# Editing a minibinder against UPF0235 protein ENS97_04660

The target was UPF0235 protein ENS97_04660, from Limisphaerales.

Target sequence: MRPTGQASKSQPPLPPFIHSHPEGVLLNIKVQPRASRCGIDGVLGEELKIRVTAPPVDSAANQAVVELLSDYLDCPKNALAILRGQTAKHKVILVRGHSVSEVWNHLKAVL

Starting minibinder sequence: EIEVERTPNALRVTIRRREGGESYYIRFILLPGHPKPIATVRIENGDYRVSFAAPLEEVREVLKNLPPRVRRVAEKYFEKFLEIVRKELQ

The two are predicted to dock like this:
Amino acid sequence: MRPTGQASKSQPPLPPFIHSHPEGVLLNIKVQPRASRCGIDGVLGEELKIRVTAPPVDSAANQAVVELLSDYLDCPKNALAILRGQTAKHKVILVRGHSVSEVWNHLKAVL
Amino acid sequence: EIEVERTPNALRVTIRRREGGESYYIRFILLPGHPKPIATVRIENGDYRVSFAAPLEEVREVLKNLPPRVRRVAEKYFEKFLEIVRKELQ
């Protein structure tokens, strides 16, 4: 019987922050506003941590998140929607018209 | 045409060119906030499309694996992208 190699994490399963969706891909993120610089910070628990320089007011932080993800994924801003958490630091983002593998191929480079 | 856009979040270089009678759309984005610089790369030529992100230092090697018909053009404009990056970061 083979050792339980899949349990060893030597082959990475999908990260807990990324899920398929009928219209594309869902990302569970946590936003840190008022950061000194924007960027993807890595994974925190089951969420992708994202720093933005924008203040924590809803529309400014949300626009910054969409712009940042648009650049990291090289996708149009209108492909991105905040499905949950418009007013919260914990958000669920839909990436329309993309597959999990496409999104992961971009995000893995920064994680 | 080569467009350069600098924002607080990114340096974006978009290239639209005809090479050898074929049209190319190429886009490089330098991403901030990482210990090693990261770039996204998008290349479109006819029905061919590829998009990925990689550490900037690894992009040239990834481009060598592209189909021959797009490889030379992709490598040429990646070198131009690097020249622009050096200029913008001086």

Every structure and binding outcome described here came from computation, and none from experiment.

Round 1. Taken on its own, Thr40Met appeared to strongly disfavor predicted binding. On the binder's fourth strand, Thr40 had rested against target Tyr72, and the longer methionine also reached target His106. Elsewhere, binder Thr7 gained a hydrogen bond, but binder Asn9 and Ile29 left target Cys38 and Asp71, respectively. The extra bulk may have disturbed the fit in this background. The starting design remained the incumbent.

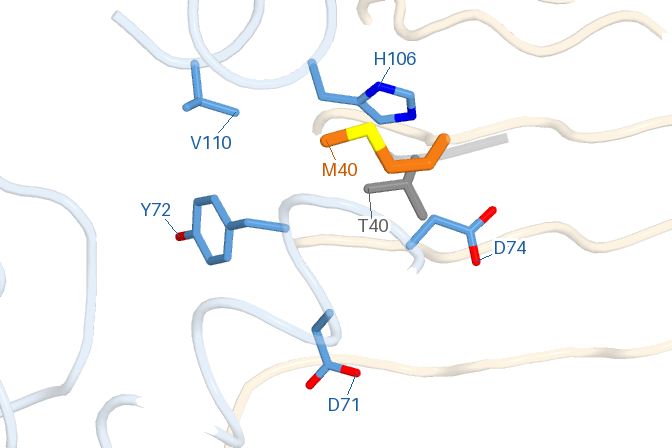
Thr40Met near target Tyr72 and His106, with the old side chain gray, the new one orange and target residues blue. These views use one predicted model apiece and draw its polar contacts as dashes; the discussion ignores those that don't recur across predictions.

Round 2. The His34Met variant's predicted binding roughly paralleled the incumbent's. The binder's loop histidine had hydrogen-bonded to target Tyr72 and lain against that ring and target Val110, whereas methionine found no lasting partner. The contacts did not explain why this cost so little. The edit was not kept.

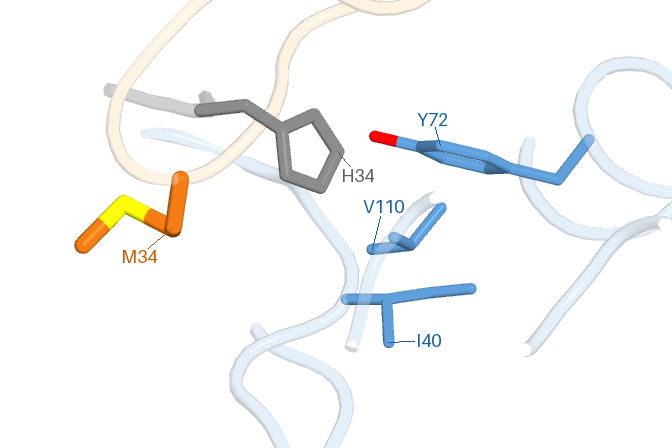
His34Met with target Ile40, Tyr72 and Val110.

Round 3. The takeaway for Pro32Phe was that modelled binding improved. In the same binder loop, Pro32 had made a backbone hydrogen bond to target Tyr72, while phenylalanine only grazed target Arg37. So faint a contact hardly explained the gain, though removing proline's backbone constraint may have helped the loop settle. This variant became the incumbent.

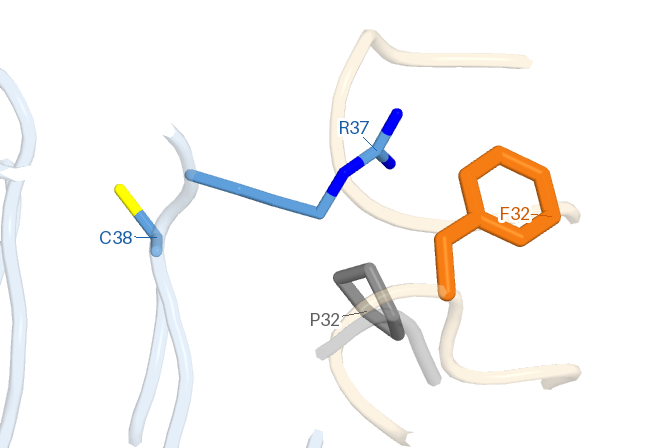
Pro32Phe with target Arg37 and Cys38.

Round 4. When Phe32Glu/Ile38Val/Thr40Gln was introduced, the prediction was much looser binding. Binder Glu32 had no stable partner, Val38 touched target Ala109 and Val110, and binder Gln40 hydrogen-bonded to target His106 and the backbone of target Asp71, Tyr72 and Asp74. Burying polar groups costs them their water, so these bonds may have brought little net benefit. No single edit could be blamed, and all were dropped.

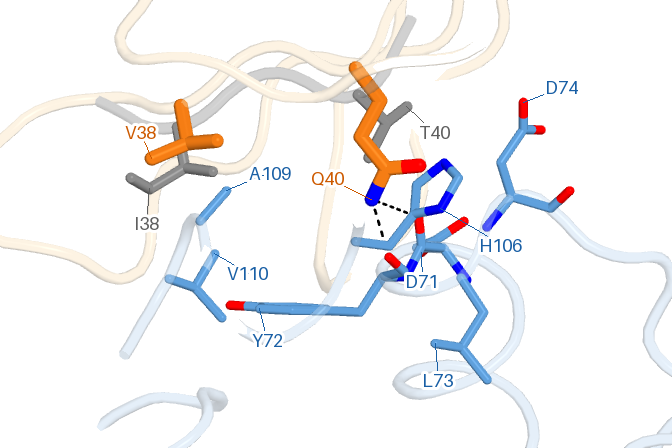
Thr40Gln and Ile38Val with target Asp71, Tyr72, Asp74, His106, Ala109 and Val110.

Round 5. A note on Leu31Tyr: predicted binding went down sharply. On the binder's third strand, Leu31 had nestled against target Asp71 and Tyr72. The variant could not be placed reliably on the target, so its contacts were unknown, but a large, rigid ring may not have fitted there. Leucine stayed.

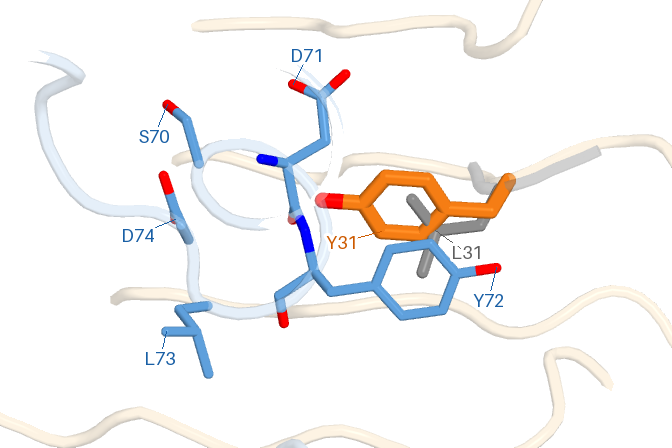
Leu31Tyr, laid onto the earlier design's pose, with target Ser70 through Asp74.

Round 6. By itself, Ser51Gln appeared to weigh heavily against modelled binding. Ser51, on the binder's fifth strand, had hydrogen-bonded to target His106. Glutamine merely leaned on that histidine, and the backbone bond to it from binder Phe52 vanished too. The longer side chain probably suited this close approach poorly, and serine was retained.

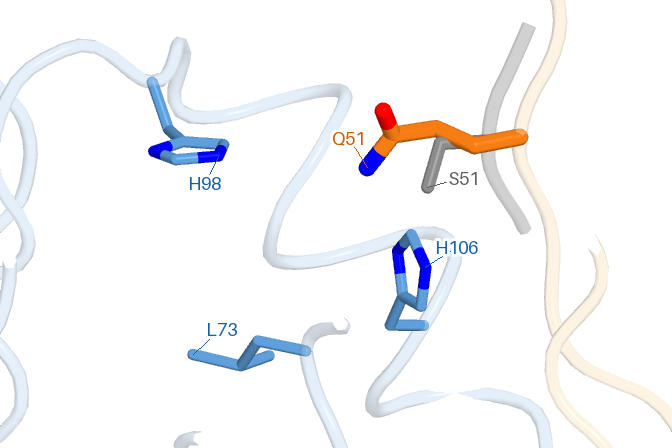
Ser51Gln with target Leu73, His98 and His106.

Round 7. The Phe52Ser variant's computed binding about matched the incumbent's. Both residues hydrogen-bonded from the binder's fifth strand to target His106 through their backbone, which may explain why so different a side chain was tolerated. The incumbent kept Phe52.

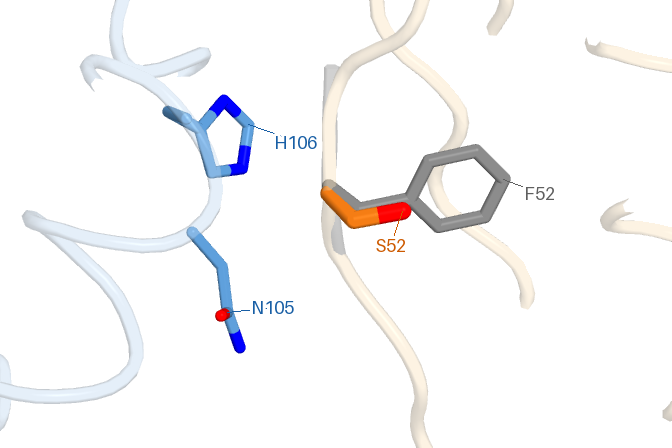
Phe52Ser with target Asn105 and His106.

Round 8. For Asn9Ile, the takeaway was that predicted binding deteriorated. This binder loop position kept its contact with target Cys38 and added target Leu68, a natural hydrophobic partner. However, binder Gly33 and Phe52 lost their backbone hydrogen bonds to target Arg51 and His106, respectively, perhaps outweighing the local gain. The edit was discarded.

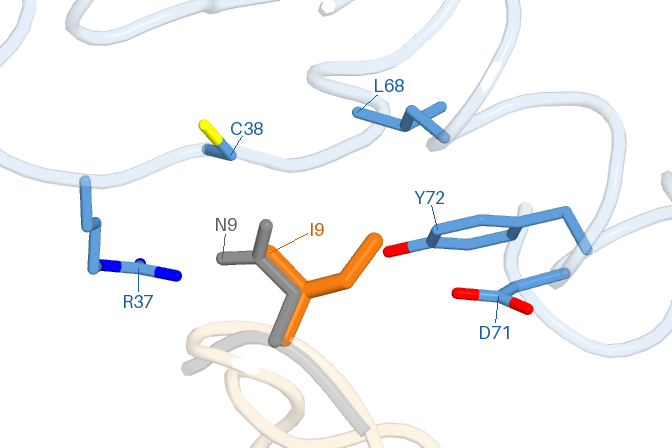
Asn9Ile with target Cys38, Leu68 and Asp71.

Round 9. With Leu31Ala introduced, the model showed looser binding. Alanine still touched target Tyr72 but no longer reached target Asp71, and binder Arg27 lost its salt bridge to target Asp74, although hydrogen bonds appeared elsewhere. Together with the tyrosine result, this suggested that binder position 31 suited a medium-sized hydrophobic side chain. Leucine again stayed.

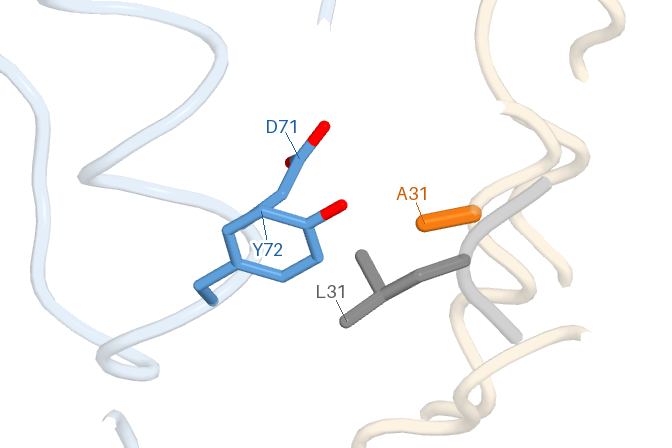
Leu31Ala with target Asp71 and Tyr72.

Round 10. A note on Ala10Phe/Ser51Ala/Phe52Asn: expected binding fell steeply. Ala10, on the binder's second strand, had brushed target Asp71, while binder Ser51 and Phe52 had hydrogen-bonded to target His106. No trustworthy arrangement of the new complex emerged. Losing the serine hydroxyl was a plausible contributor, but the edits could not be separated, and none was kept.

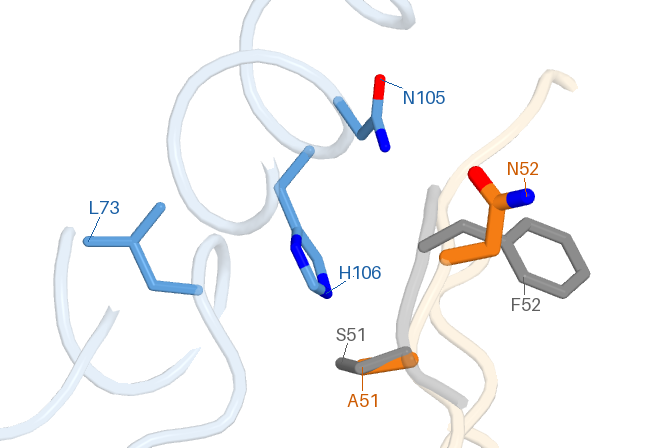
Phe52Asn and Ser51Ala with target Leu73, Asn105 and His106.

Round 11. Taken alone, Ile29Leu appeared to disfavor predicted binding. On the binder's third strand, isoleucine had lain across target Asp71 and Asp74, whereas leucine reached only Asp71. Several other contacts also shifted. Because these side chains are isomers, the position of the branch probably mattered more than size. Ile29 was retained.

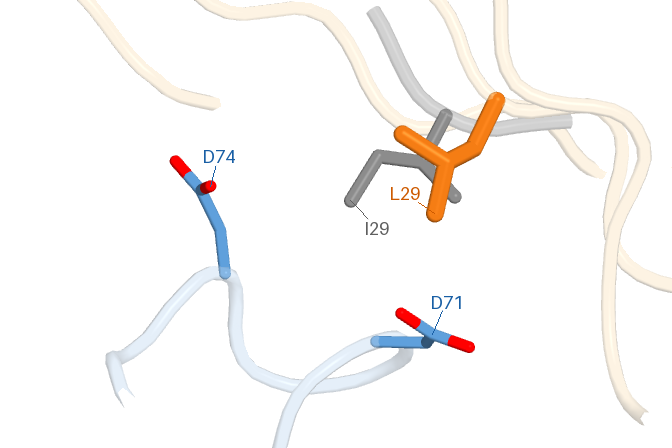
Ile29Leu with target Asp71 and Asp74.

Round 12. The Thr7Arg variant's predicted binding outperformed the incumbent's. Thr7, on the binder's first strand, had lacked a consistent partner. Arginine lay against target Asp71 and formed a salt bridge with it, while binder Asn9 and Ala10 gained packing on target Leu68 and Asp71, respectively. A long, positive side chain seemed to complement this acidic helix surface, and the edit was carried forward.

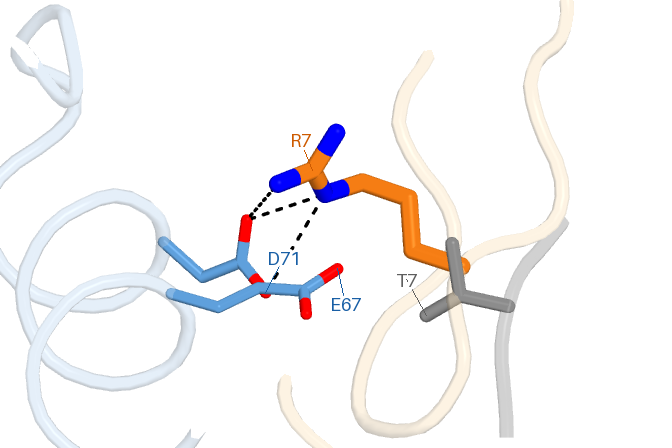
Thr7Arg with target Glu67 and Asp71.

Round 13. The takeaway for His34Leu was that computed binding deteriorated badly. Leucine preserved the binder loop's packing against target Tyr72 and Val110 but lacked histidine's hydrogen bond to Tyr72. That alone was an unlikely cause, since methionine had lost the same bond harmlessly. Leucine's branched shape may have shifted the fit, as binder Ala53 also lost its backbone bond to target Asn105. The incumbent stood.

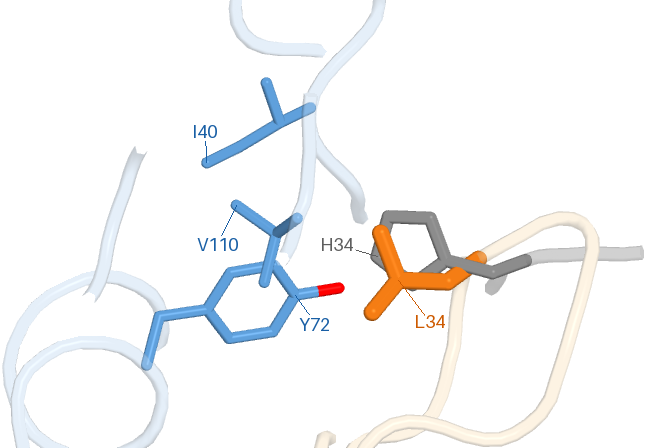
His34Leu with target Ile40, Tyr72 and Val110.

Round 14. Introducing His34Gln/Thr40Met/Ala53Gly gave tighter predicted binding. Binder Gln34 kept histidine's contacts and added a hydrogen bond to the backbone of target Ile40. Binder Met40 spanned target Tyr72 and His106, where threonine had by then touched only His106. On the binder's fifth strand, Gly53 gave up packing on His106 but held the backbone bond to target Asn105. Thr40Met had fared very poorly alone, so its effect probably depended on the surrounding sequence. No edit could be credited individually, and all three entered the incumbent.

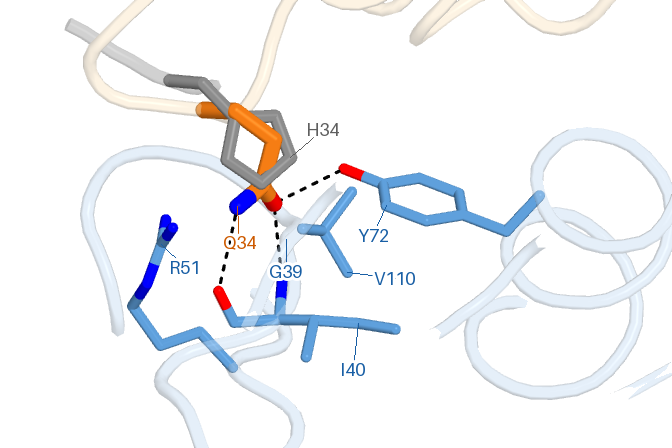
His34Gln with target Gly39, Ile40, Arg51, Tyr72 and Val110.

Round 15. A note on Arg7Glu/Ala10Val/Val50Gly: modelled binding dropped a long way. Binder Arg7 had by now formed salt bridges with both target Glu67 and Asp71, binder Ala10 had touched Asp71, and binder Val50 had made no persistent target contact. The variant's placement was too uncertain to read. Charge repulsion was a likely factor, though glycine might also have destabilized the fifth strand. The set was rejected.

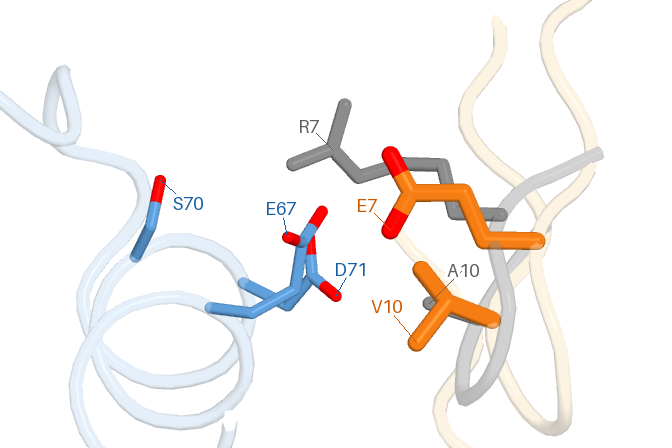
Arg7Glu and Ala10Val, laid onto the earlier design's pose, with target Glu67, Ser70 and Asp71.

Round 16. On its own, Arg7Lys appeared roughly neutral for predicted binding. Lysine reproduced the salt bridges to target Glu67 and Asp71 and the packing against Asp71. Positive charge and reach therefore seemed more important than arginine's particular head group. The incumbent kept Arg7.

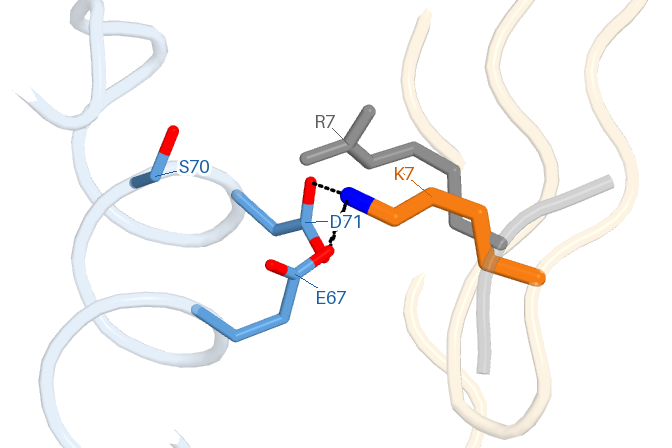
Arg7Lys with target Glu67, Ser70 and Asp71.

Round 17. The Met40Arg variant's predicted binding fell far short of the incumbent's. Arginine still touched target His106 but left target Tyr72 and hydrogen-bonded to the backbone of target Asn105, while binder Gly53 lost its own bond to Asn105. A charged tip may have been ill suited to lying by the two rings. Methionine stayed.

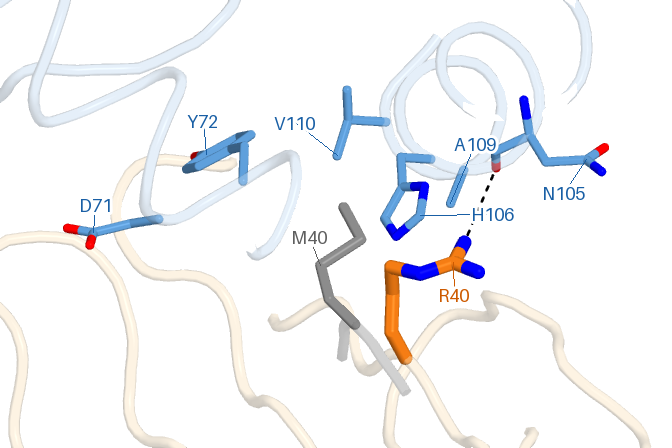
Met40Arg with target Tyr72, Asn105, His106 and Val110.

The best design overall was the incumbent from round 14. It carried Thr7Arg/Pro32Phe/His34Gln/Thr40Met/Ala53Gly, had a confidently modelled interface and was predicted to bind far better than the start.

Final sequence: EIEVERRPNALRVTIRRREGGESYYIRFILLFGQPKPIAMVRIENGDYRVSFGAPLEEVREVLKNLPPRVRRVAEKYFEKFLEIVRKELQ

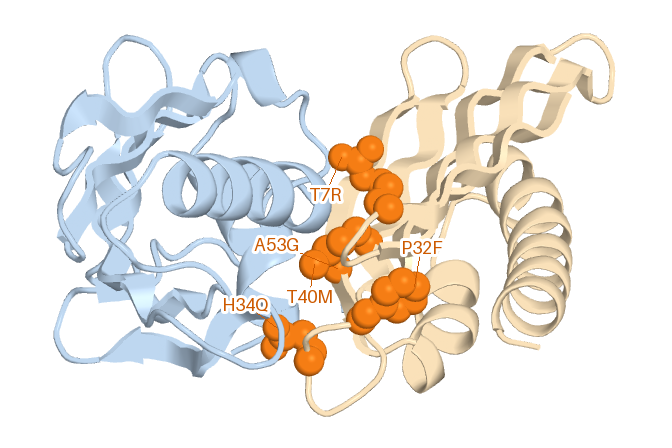
The whole final complex, with the target pale blue, the binder pale orange and side chains that differ from the start as orange spheres.

The predictions favored a binder that met the target's acidic patch with positive charge: arginine or lysine at binder position 7 for target Glu67 and Asp71, alongside the unedited binder Arg27 and Arg42 at target Asp74. Nearby, they favored closely fitting aliphatic side chains, with binder Ile29 against target Asp74 and binder Leu31 against target Asp71 and Tyr72. They also preferred phenylalanine to proline at binder position 32, and a small, hydrogen-bonding serine at binder position 51 facing target His106. Binder Gln34, Met40 and Gly53 were favored as a group, supplying loop hydrogen bonds, packing across target Tyr72 and His106, and a backbone link to target Asn105.

On the binder, the predictions argued against tyrosine or alanine at 31, leucine at 29 or 34, isoleucine at 9, glutamine at 51, arginine at 40 and, less certainly, negative charge at 7. Extra contacts at an edited residue did not reliably raise predicted binding, and often came with losses elsewhere in the interface.